# Designing an antibody Fv against IalB

## The starting design and how it sits

The starting design is an antibody Fv modelled against the invasion associated locus B (IalB) protein of Falsiroseomonas stagni. All structures and binding outcomes here come from computation, not measurement.

Target sequence: MVSVLRDVRDQRRLAASVLLPLGIGVREAVPLLVDERYLASIPIETCLPMGCTLSIAMPAELVEVLRRGSVMKFLVLSLDGQTVPINLPIDGIADALRRITG

Starting design: VH: EVQLLESGGGVVQPGGSLRLSCAASGFTFSDYEMNWVRQAPGRGLEWVSAISGSGGLTYYADSVKGRFTISRDNSKNTLYLQMNSLRAEDTAVYYCAKAERIKIGGVYFYYIVYWGQGTLVTVSS VL: DIVMTQSPLSLPVTPGEPASISCRSSQSLLLSNGNSILDWYLQKPGQSPQLLIYLNSKRFSGVPDRFSGSGSGTDFTLKISRVEAEDVGVYYCMQSNPLSPTFGQGTRLEIK

Co-folded model of the target and the binder:
């Protein structure tokens, strides 16, 4: 699940909030790729009953990459110690961007 | 003072195996990504493999995937590289290298800072 | 893999004069926060590599201010404002994507 918001205190800034499944390793920063391009390694903020959260600042270049891309990929650590990709569709981000920029 | 001491290099036949070790001191070993980088004689640098501080995330260059296995023992402050199915093109000095990590704008960056002296692996028939 | 292309491959320089080394990447090295993951290393004769510049423009501790890095995206430059004898060696750029870092071919700097 990805949610994109303007910060109500500073409307020039966009951010994405990402909810990853429970049962993942939380000690390692999570690599983010969009259509296989590495963009960031992001720490997990916290894990809640519904999942583990992280936040991504969204400057204009990242917004453009997400708008043109098809899949976000997060490389997480499984409980058995393996790297597992979590693929999230970008369609939800494009729709959210249209809502808040409109 | 950060110290990295590689060992285990030597001469091996093609198809053979070798295990490299890197003894680390002067820092909290389990906090840092560790790397292997190699340099064939008279040639440039080639990154080989990396492992996260916990040991949970491992990455390999395409040239070594399926043949090499990186690992670490955080209780012994030691990094390993298991090299199987060795080929002549694997002949190189192998460096153990420590990365630093910084956080800027909620994102981590990794950059290799400290290097060992290297250990020579020669694959020769 | 991201291919890193350095030029020139050989750079003879008179001491006290400037030097410039180019590095180009086959893909953008720009991360989500606007930084480029491009590092520069020097390998002096008979030594292990040492870090000069990380994140394109940040000088590592102890590196003289005559070294500077610049560029963005795919085109990067290392400059030495006044070359000294101890600067002799091979310079490498590296893109530092943590999944698959790659080095340039190296530029050999020599005193003529």
């Amino acid at each position: 699940m990805v949610s994109v918001l303007r910060d109500v205190r500073d409307q020039r800034r966009l951010a994405a909030s990402v909810l990853l499944p429970l049962g993942i390793g939380v000690r390692e920063a999570v690599p983010l790729l969009v259509d296989e391009r590495y963009l960031a390694s992001i720490p997990i903020e916290t894990c809640l009953p519904m999942g583990c959260t992280l936040s991504i600042a969204m400057p204009a270049e990242l917004v453009e990459v997400l708008r043109r891309g098809s899949v976000m990929k997060f490389l997480v650590l499984s409980l058995d110690g393996q790297t597992v990709p979590i693929n999230l569709p970008i369609d939800g981000i494009a729709d959210a961007l249209r809502r808040i920029t409109g | 003072e950060v110290q990295l001491l590689e060992s285990g290099g030597g001469v091996v036949q093609p198809g053979g195996s070798l295990r490299l070790s890197c003894a680390a001191s002067g820092f909290t070993f389990s906090d840092y990504e560790m790397n292997w980088v190699r340099q064939a004689p008279g040639r440039g640098l080639e990154w080989v493999s990396a492992i996260s501080g916990s040991g949970g995330l491992t990455y390999y260059a395409d040239s070594v995937k399926g043949r090499f296995t990186i690992s670490r023992d955080n209780s012994k402050n030691t990094l390993y590289l298991q090299m199987n199915s060795l080929r002549a093109e694997d002949t190189a000095v192998y460096y153990c290298a420590k990365a630093e990590r910084i956080k800027i704008g909620g994102v981590y960056f990794y950059y290799i800072v400290y290097w060992g002296q290297g250990t020579l692996v020669t694959v020769s028939s | 893999d991201i291919v890193m292309t350095q030029s020139p491959l050989s750079l003879p320089v008179t001491p006290g004069e400037p030097a410039s080394i180019s590095c180009r990447s086959s893909q953008s090295l720009l991360l989500s926060n606007g930084n480029s993951i491009l590092d520069w290393y020097l390998q002096k004769p008979g030594q292990s590599p040492q870090l000069l510049i990380y994140l394109n423009s940040k000088r590592f501790s102890g590196v003289p201010d005559r070294f500077s890095g610049s560029g963005s995206g795919t085109d990067f430059t290392l400059k030495i404002s006044r070359v000294e004898a101890e600067d002799v060696g091979v310079y490498y750029c590296m893109q530092s994507n943590p999944l698959s870092p790659t080095f340039g071919q190296g530029t050999r700097l020599e005193i003529k």

Binder residues are marked HC (heavy chain) or LC (light chain), and unmarked residues belong to the target. Numbering runs sequentially along each chain rather than following an antibody scheme.

In CDR-H2, HC S52 and HC S54 hydrogen-bond to E28, while HC L57 rests against E28, L77 and T83. In CDR-H3, HC V107 touches A40, and HC Y108 lies against A29 and P43 while pairing backbone to backbone with S41.

The light chain follows the same target strand. LC S28 and the LC L30 backbone hydrogen-bond to R37, and LC S32 to the L39 backbone. LC L31, LC I37, LC N97, LC P98 and LC L99 gather around Y38.

## CDR-H2, CDR-H3 and CDR-L1

Trial 1 combines HC L57F with HC F109L and comes out ahead in the prediction. The phenylalanine keeps the leucine's contacts and also reaches P31, L75 and V76, plausibly because a broad ring covers more of this largely nonpolar patch. HC 109 has no steady target contact before or after, though its share of the gain is unknown. Both swaps enter the running best.

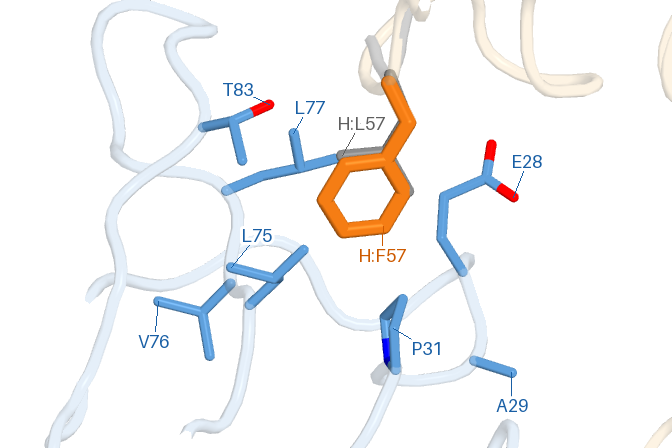
HC L57F beside target E28, P31, L75, V76, L77 and T83, with the old side chain gray, the new one orange and target residues blue. Throughout, dashed lines are the polar contacts of just the one model drawn; a bond that most other predictions lack is treated as absent in the text.

Trial 2 tries LC L30H and LC N33E, and computed binding goes down. The histidine still touches E61 but lacks the backbone hydrogen bond to R37, and the glutamate, like the asparagine, finds no steady partner. Nearby, LC L31 leaves Y38 and LC S32 lets go of L39. The loop seems to lose its hold without gaining another, and the pair is dropped.

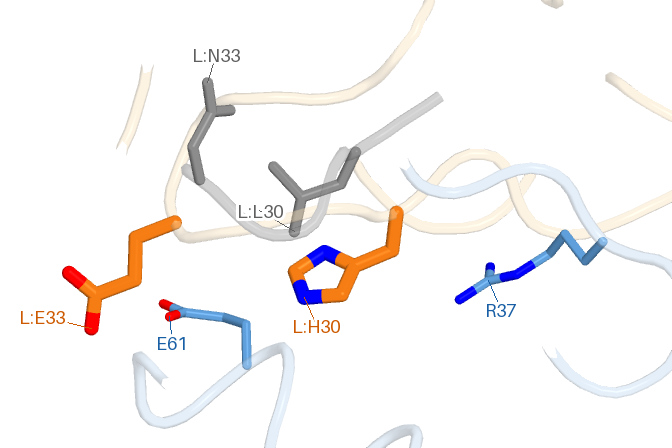
LC L30H and LC N33E with target R37 and E61.

In trial 3, HC G56R with LC S32D is predicted to weaken binding greatly. The glycine only grazes L77, G81 and T83, while the serine bonds to L39 and touches L62. The variant has no reliable modelled placement, so its contacts are unknown. Arginine may be too bulky, or aspartate poorly suited to the leucines' surroundings. Neither is kept.

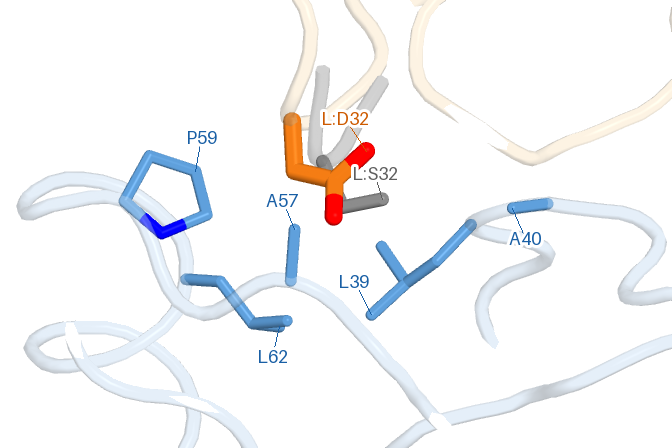
LC S32D with target L39, A40, A57, P59 and L62.

Trial 4 brings together HC S54M, HC V107N, HC Y108M and LC L30E, and falls behind in the prediction. HC M54 reaches R27 but gives up the side-chain hydrogen bond to E28. HC N107 adds contact with I42, and HC M108 preserves the tyrosine's contacts. LC E30 sits close to E61, where like charges may repel, and LC I37 slips off Y38. With no single cause isolated, the set is discarded.

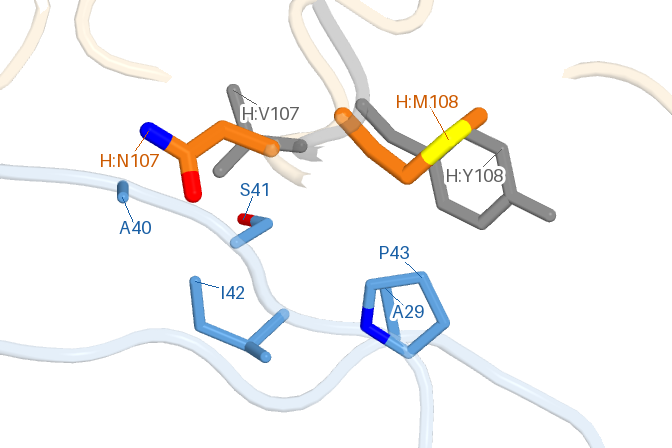
HC Y108M and HC V107N with target A29, A40, S41, I42 and P43.

With HC S52D, HC G55L, LC S32P and LC I37P in trial 5, computed binding drops sharply. The Fv adopts a different pose. HC D52 trades E28 for a salt bridge with R37, and HC L55 bonds through its backbone to R68. LC P32 moves to P31, L75 and T83, while LC P37 only brushes Y38. Repulsion between aspartate and E28, or proline's rigidity and missing backbone NH, could upset the original fit. The running best stands.

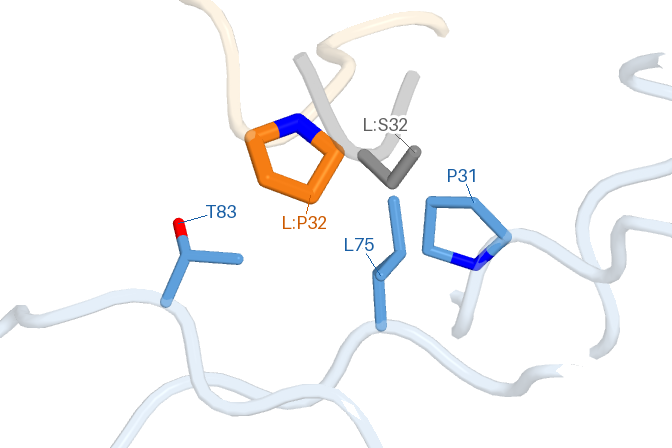
LC S32P with target P31, L75 and T83, the old binder overlaid on the new pose.

## CDR-H2 and the light chain around Y38

Trial 6, HC S54L plus LC L99I, leaves computed binding about level. HC L54 lies against R27 and E28 without the serine's hydrogen bonds, but the HC G56 backbone picks up E28, perhaps compensating. LC I99 holds L33 and Y38 while losing P31. These similar-sized or compensated replacements appear tolerated, but are not carried forward.

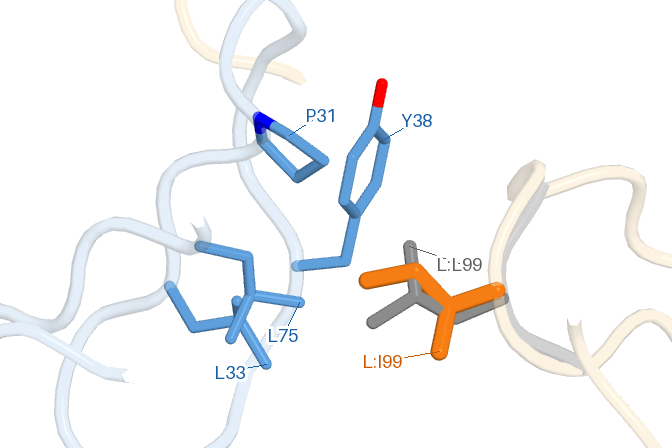
LC L99I with target P31, L33, Y38 and L75.

For trial 7, HC G56A and HC F57L make little difference to the prediction. The alanine settles against L77, while the leucine retains only E28 and L77. LC L99 gains L75, and HC S54 loosens on E28. Gains may offset losses, which cautions against crediting trial 1 to the ring alone. The running best is unchanged.

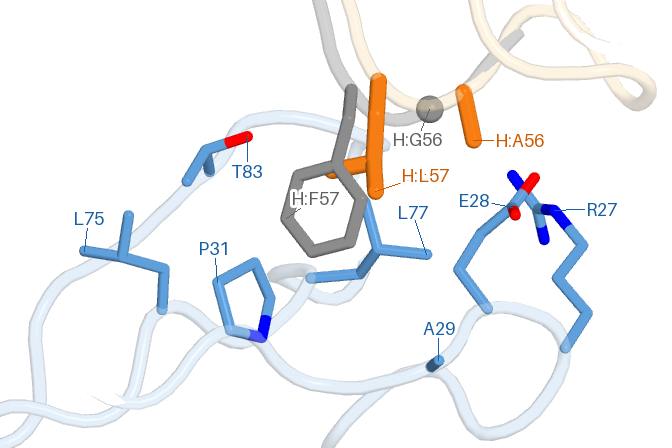
HC F57L and HC G56A with target R27, E28, P31, L75, L77 and T83.

Trial 8 pairs HC F57D with LC N97Y and comes out far behind in the prediction. No dependable pose emerges. Aspartate would put a negative charge among the nonpolar residues the phenylalanine covers, close to E28, and tyrosine might crowd Y38 where the asparagine fits. Either could be responsible, and both are dropped.

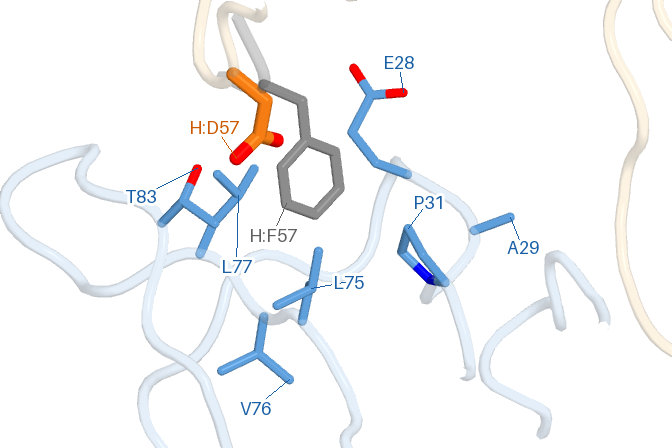
HC F57D with target E28, P31, L75, V76, L77 and T83, the variant overlaid on the earlier design's pose.

HC S54Q and LC P98R, in trial 9, are predicted to weaken binding. The glutamine keeps the backbone bond to E28 but not the side-chain one. The arginine stays against Y38 and adds a hydrogen bond to S41, yet LC S28 loses R37 and LC L31 loses Y38 and L39. That loosening may outweigh the new bond, and neither swap is kept.

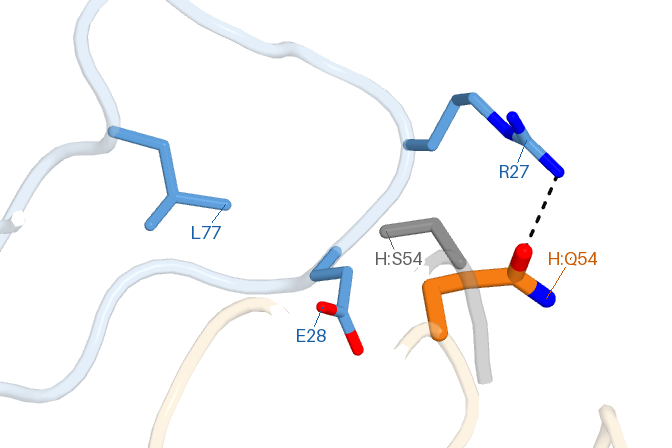
HC S54Q with target R27, E28 and L77.

Trial 10 makes the swaps HC S54E, HC G56N, LC L30Y and LC P98G, and computed binding declines. HC E54 forms a salt bridge with R27, HC N56 hydrogen-bonds to E28, and LC Y30 leaves E61 to lie against R37, L39 and V65. However, LC G98 only skims Y38, and LC L31 loses it. Thinner cover of that ring may cost more than the new contacts return. The set is not retained.

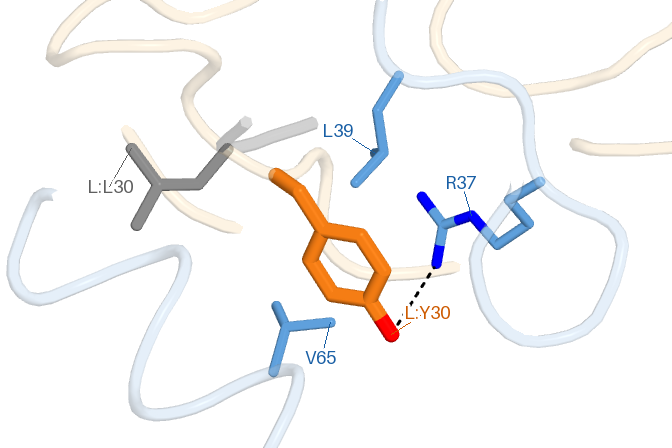
LC L30Y with target R37, L39 and V65, the old binder overlaid on the new pose.

In trial 11, HC S54K and HC F57Y finish roughly even in the prediction. The lysine touches R27 and E28 without forming a salt bridge, while neighbouring glycine backbones bond to E28. The tyrosine loses V76 and T83 but hydrogen-bonds to the L75 backbone, suggesting that a ring here can carry a polar group. The running best stays.

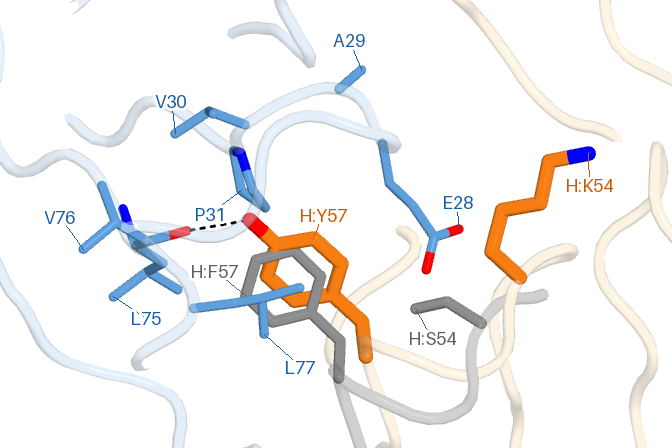
HC F57Y and HC S54K with target E28, A29, P31, L75, V76 and L77.

## The target strand and its flanking patches

Trial 12 combines LC L30H, LC L31F, LC N33E and LC I37K, and computed binding goes up. LC K37 replaces nonpolar contact with Y38 by hydrogen bonds to the Y38 and L39 backbone, whose carbonyls suit a lysine amine. LC E33 bonds through its backbone to E61, despite their like charges. LC H30 touches only E61, and LC F31 has just light contact with L39, A40 and E61.

The earlier CDR-L1 bonds to R37 and from LC S32 to L39 disappear, while HC V107 gains I42, HC L109 gains A40 and HC Y110 gains S41. Since LC L30H and LC N33E fared worse alone in trial 2, the lysine, the phenylalanine or both probably make the difference. All four swaps join the running best.

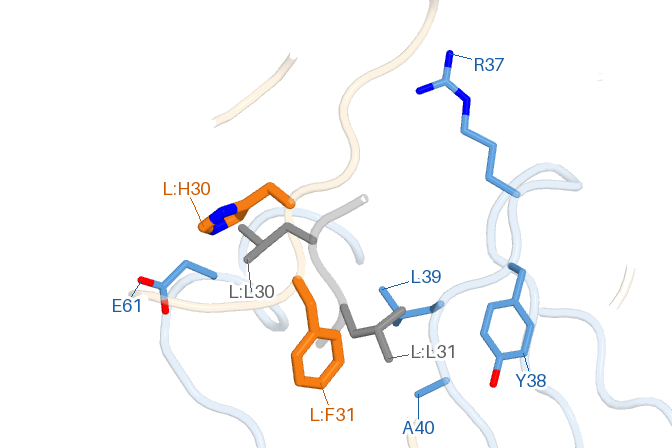
LC L31F and LC L30H with target R37, Y38, L39, A40 and E61.

Trial 13, HC F57H with LC H30T, is predicted to strengthen binding. The histidine covers less surface than the phenylalanine but keeps L75, L77 and T83, and its polar ring hydrogen-bonds to T83. The threonine still touches E61. LC F31 and LC S32 reach P59, and LC E33 no longer holds its charge close to E61. Either the new bond or the resettled loop could explain the gain, and both swaps are carried forward.

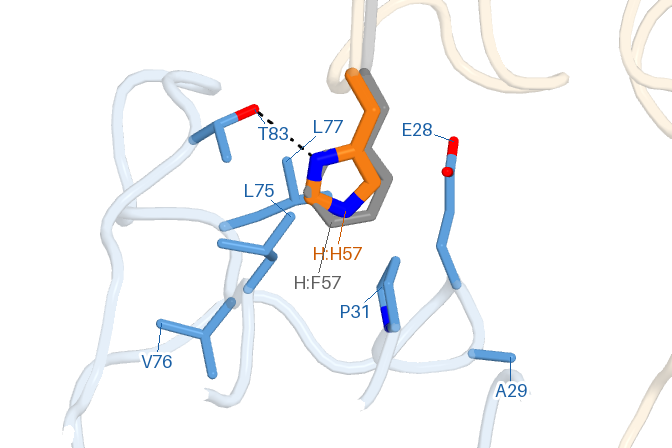
HC F57H with target E28, P31, L75, V76, L77 and T83.

With LC F31Y and LC L99W, trial 14 comes out behind in the prediction. The tyrosine keeps A40 and P59, while the tryptophan holds P31 and Y38 but loses L33, perhaps being too large for the leucine's niche. CDR-H3 gains contacts with I56 and A57, so the contacts do not clearly explain the decline. The pair is dropped.

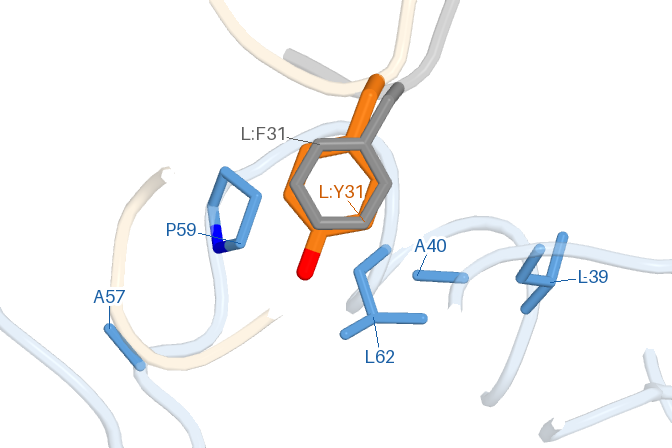
LC F31Y with target L39, A40, A57, P59 and L62.

In trial 15, HC Y59R and HC Y108M send computed binding far down. HC Y59 lightly touches P31 and L75, whereas the arginine has no steady contact. HC M108 keeps the S41 pairing but loses A29 and P43, and HC L109 and HC Y110 also disengage. The HC Y108 ring may help seat CDR-H3, although methionine held its contacts in trial 4 and the swap is never tested alone. Neither is kept.

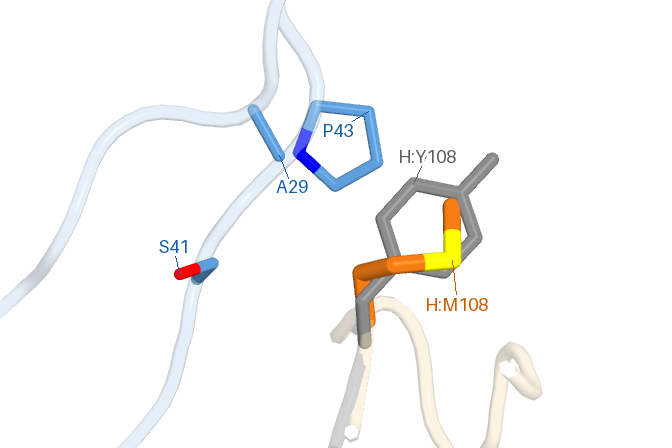
HC Y108M with target A29, S41 and P43.

## The whole interface

The overall best is the trial 13 design, which is far ahead of the start in predicted binding and has a confidently modelled interface. It carries HC L57H, HC F109L, LC L30T, LC L31F, LC N33E and LC I37K.

Final design: VH: EVQLLESGGGVVQPGGSLRLSCAASGFTFSDYEMNWVRQAPGRGLEWVSAISGSGGHTYYADSVKGRFTISRDNSKNTLYLQMNSLRAEDTAVYYCAKAERIKIGGVYLYYIVYWGQGTLVTVSS VL: DIVMTQSPLSLPVTPGEPASISCRSSQSLTFSEGNSKLDWYLQKPGQSPQLLIYLNSKRFSGVPDRFSGSGSGTDFTLKISRVEAEDVGVYYCMQSNPLSPTFGQGTRLEIK

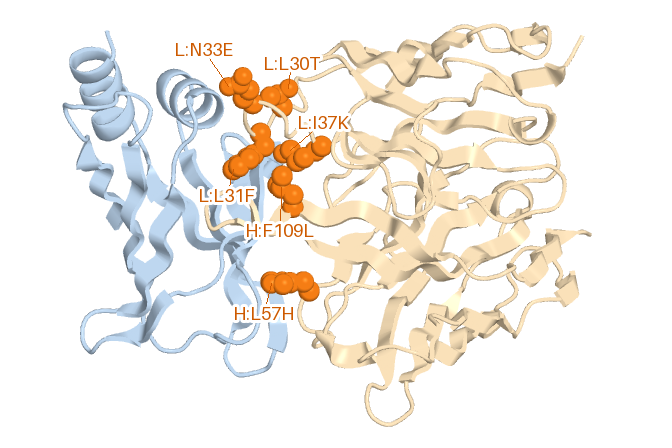
The final complex, with the target pale blue, the binder pale orange and side chains that differ from the start as orange spheres.

The predictions favor a binder that follows the target strand from Y38 to I42. That means a hydrogen-bond donor such as LC K37 for its backbone, compact LC N97, LC P98 and LC L99 around Y38, and LC F31 against A40 and P59, with small LC T30 beside E61. In CDR-H3, they favor nonpolar HC V107 and HC L109 over A40, and aromatic HC Y108 at A29, S41 and P43. In CDR-H2, they favor HC S52 facing E28 and an uncharged side chain at HC 57, with histidine in the best design, over L75, L77 and T83. HC 54 tolerates several side chains.

The predictions disfavor combinations that put aspartate at HC 52, HC 57 or LC 32, prolines in CDR-L1, arginine at HC 56 or HC 59, methionine at HC 108, or bulky residues at LC 97 to LC 99. Every trial changes several residues at once, so these preferences remain inferences.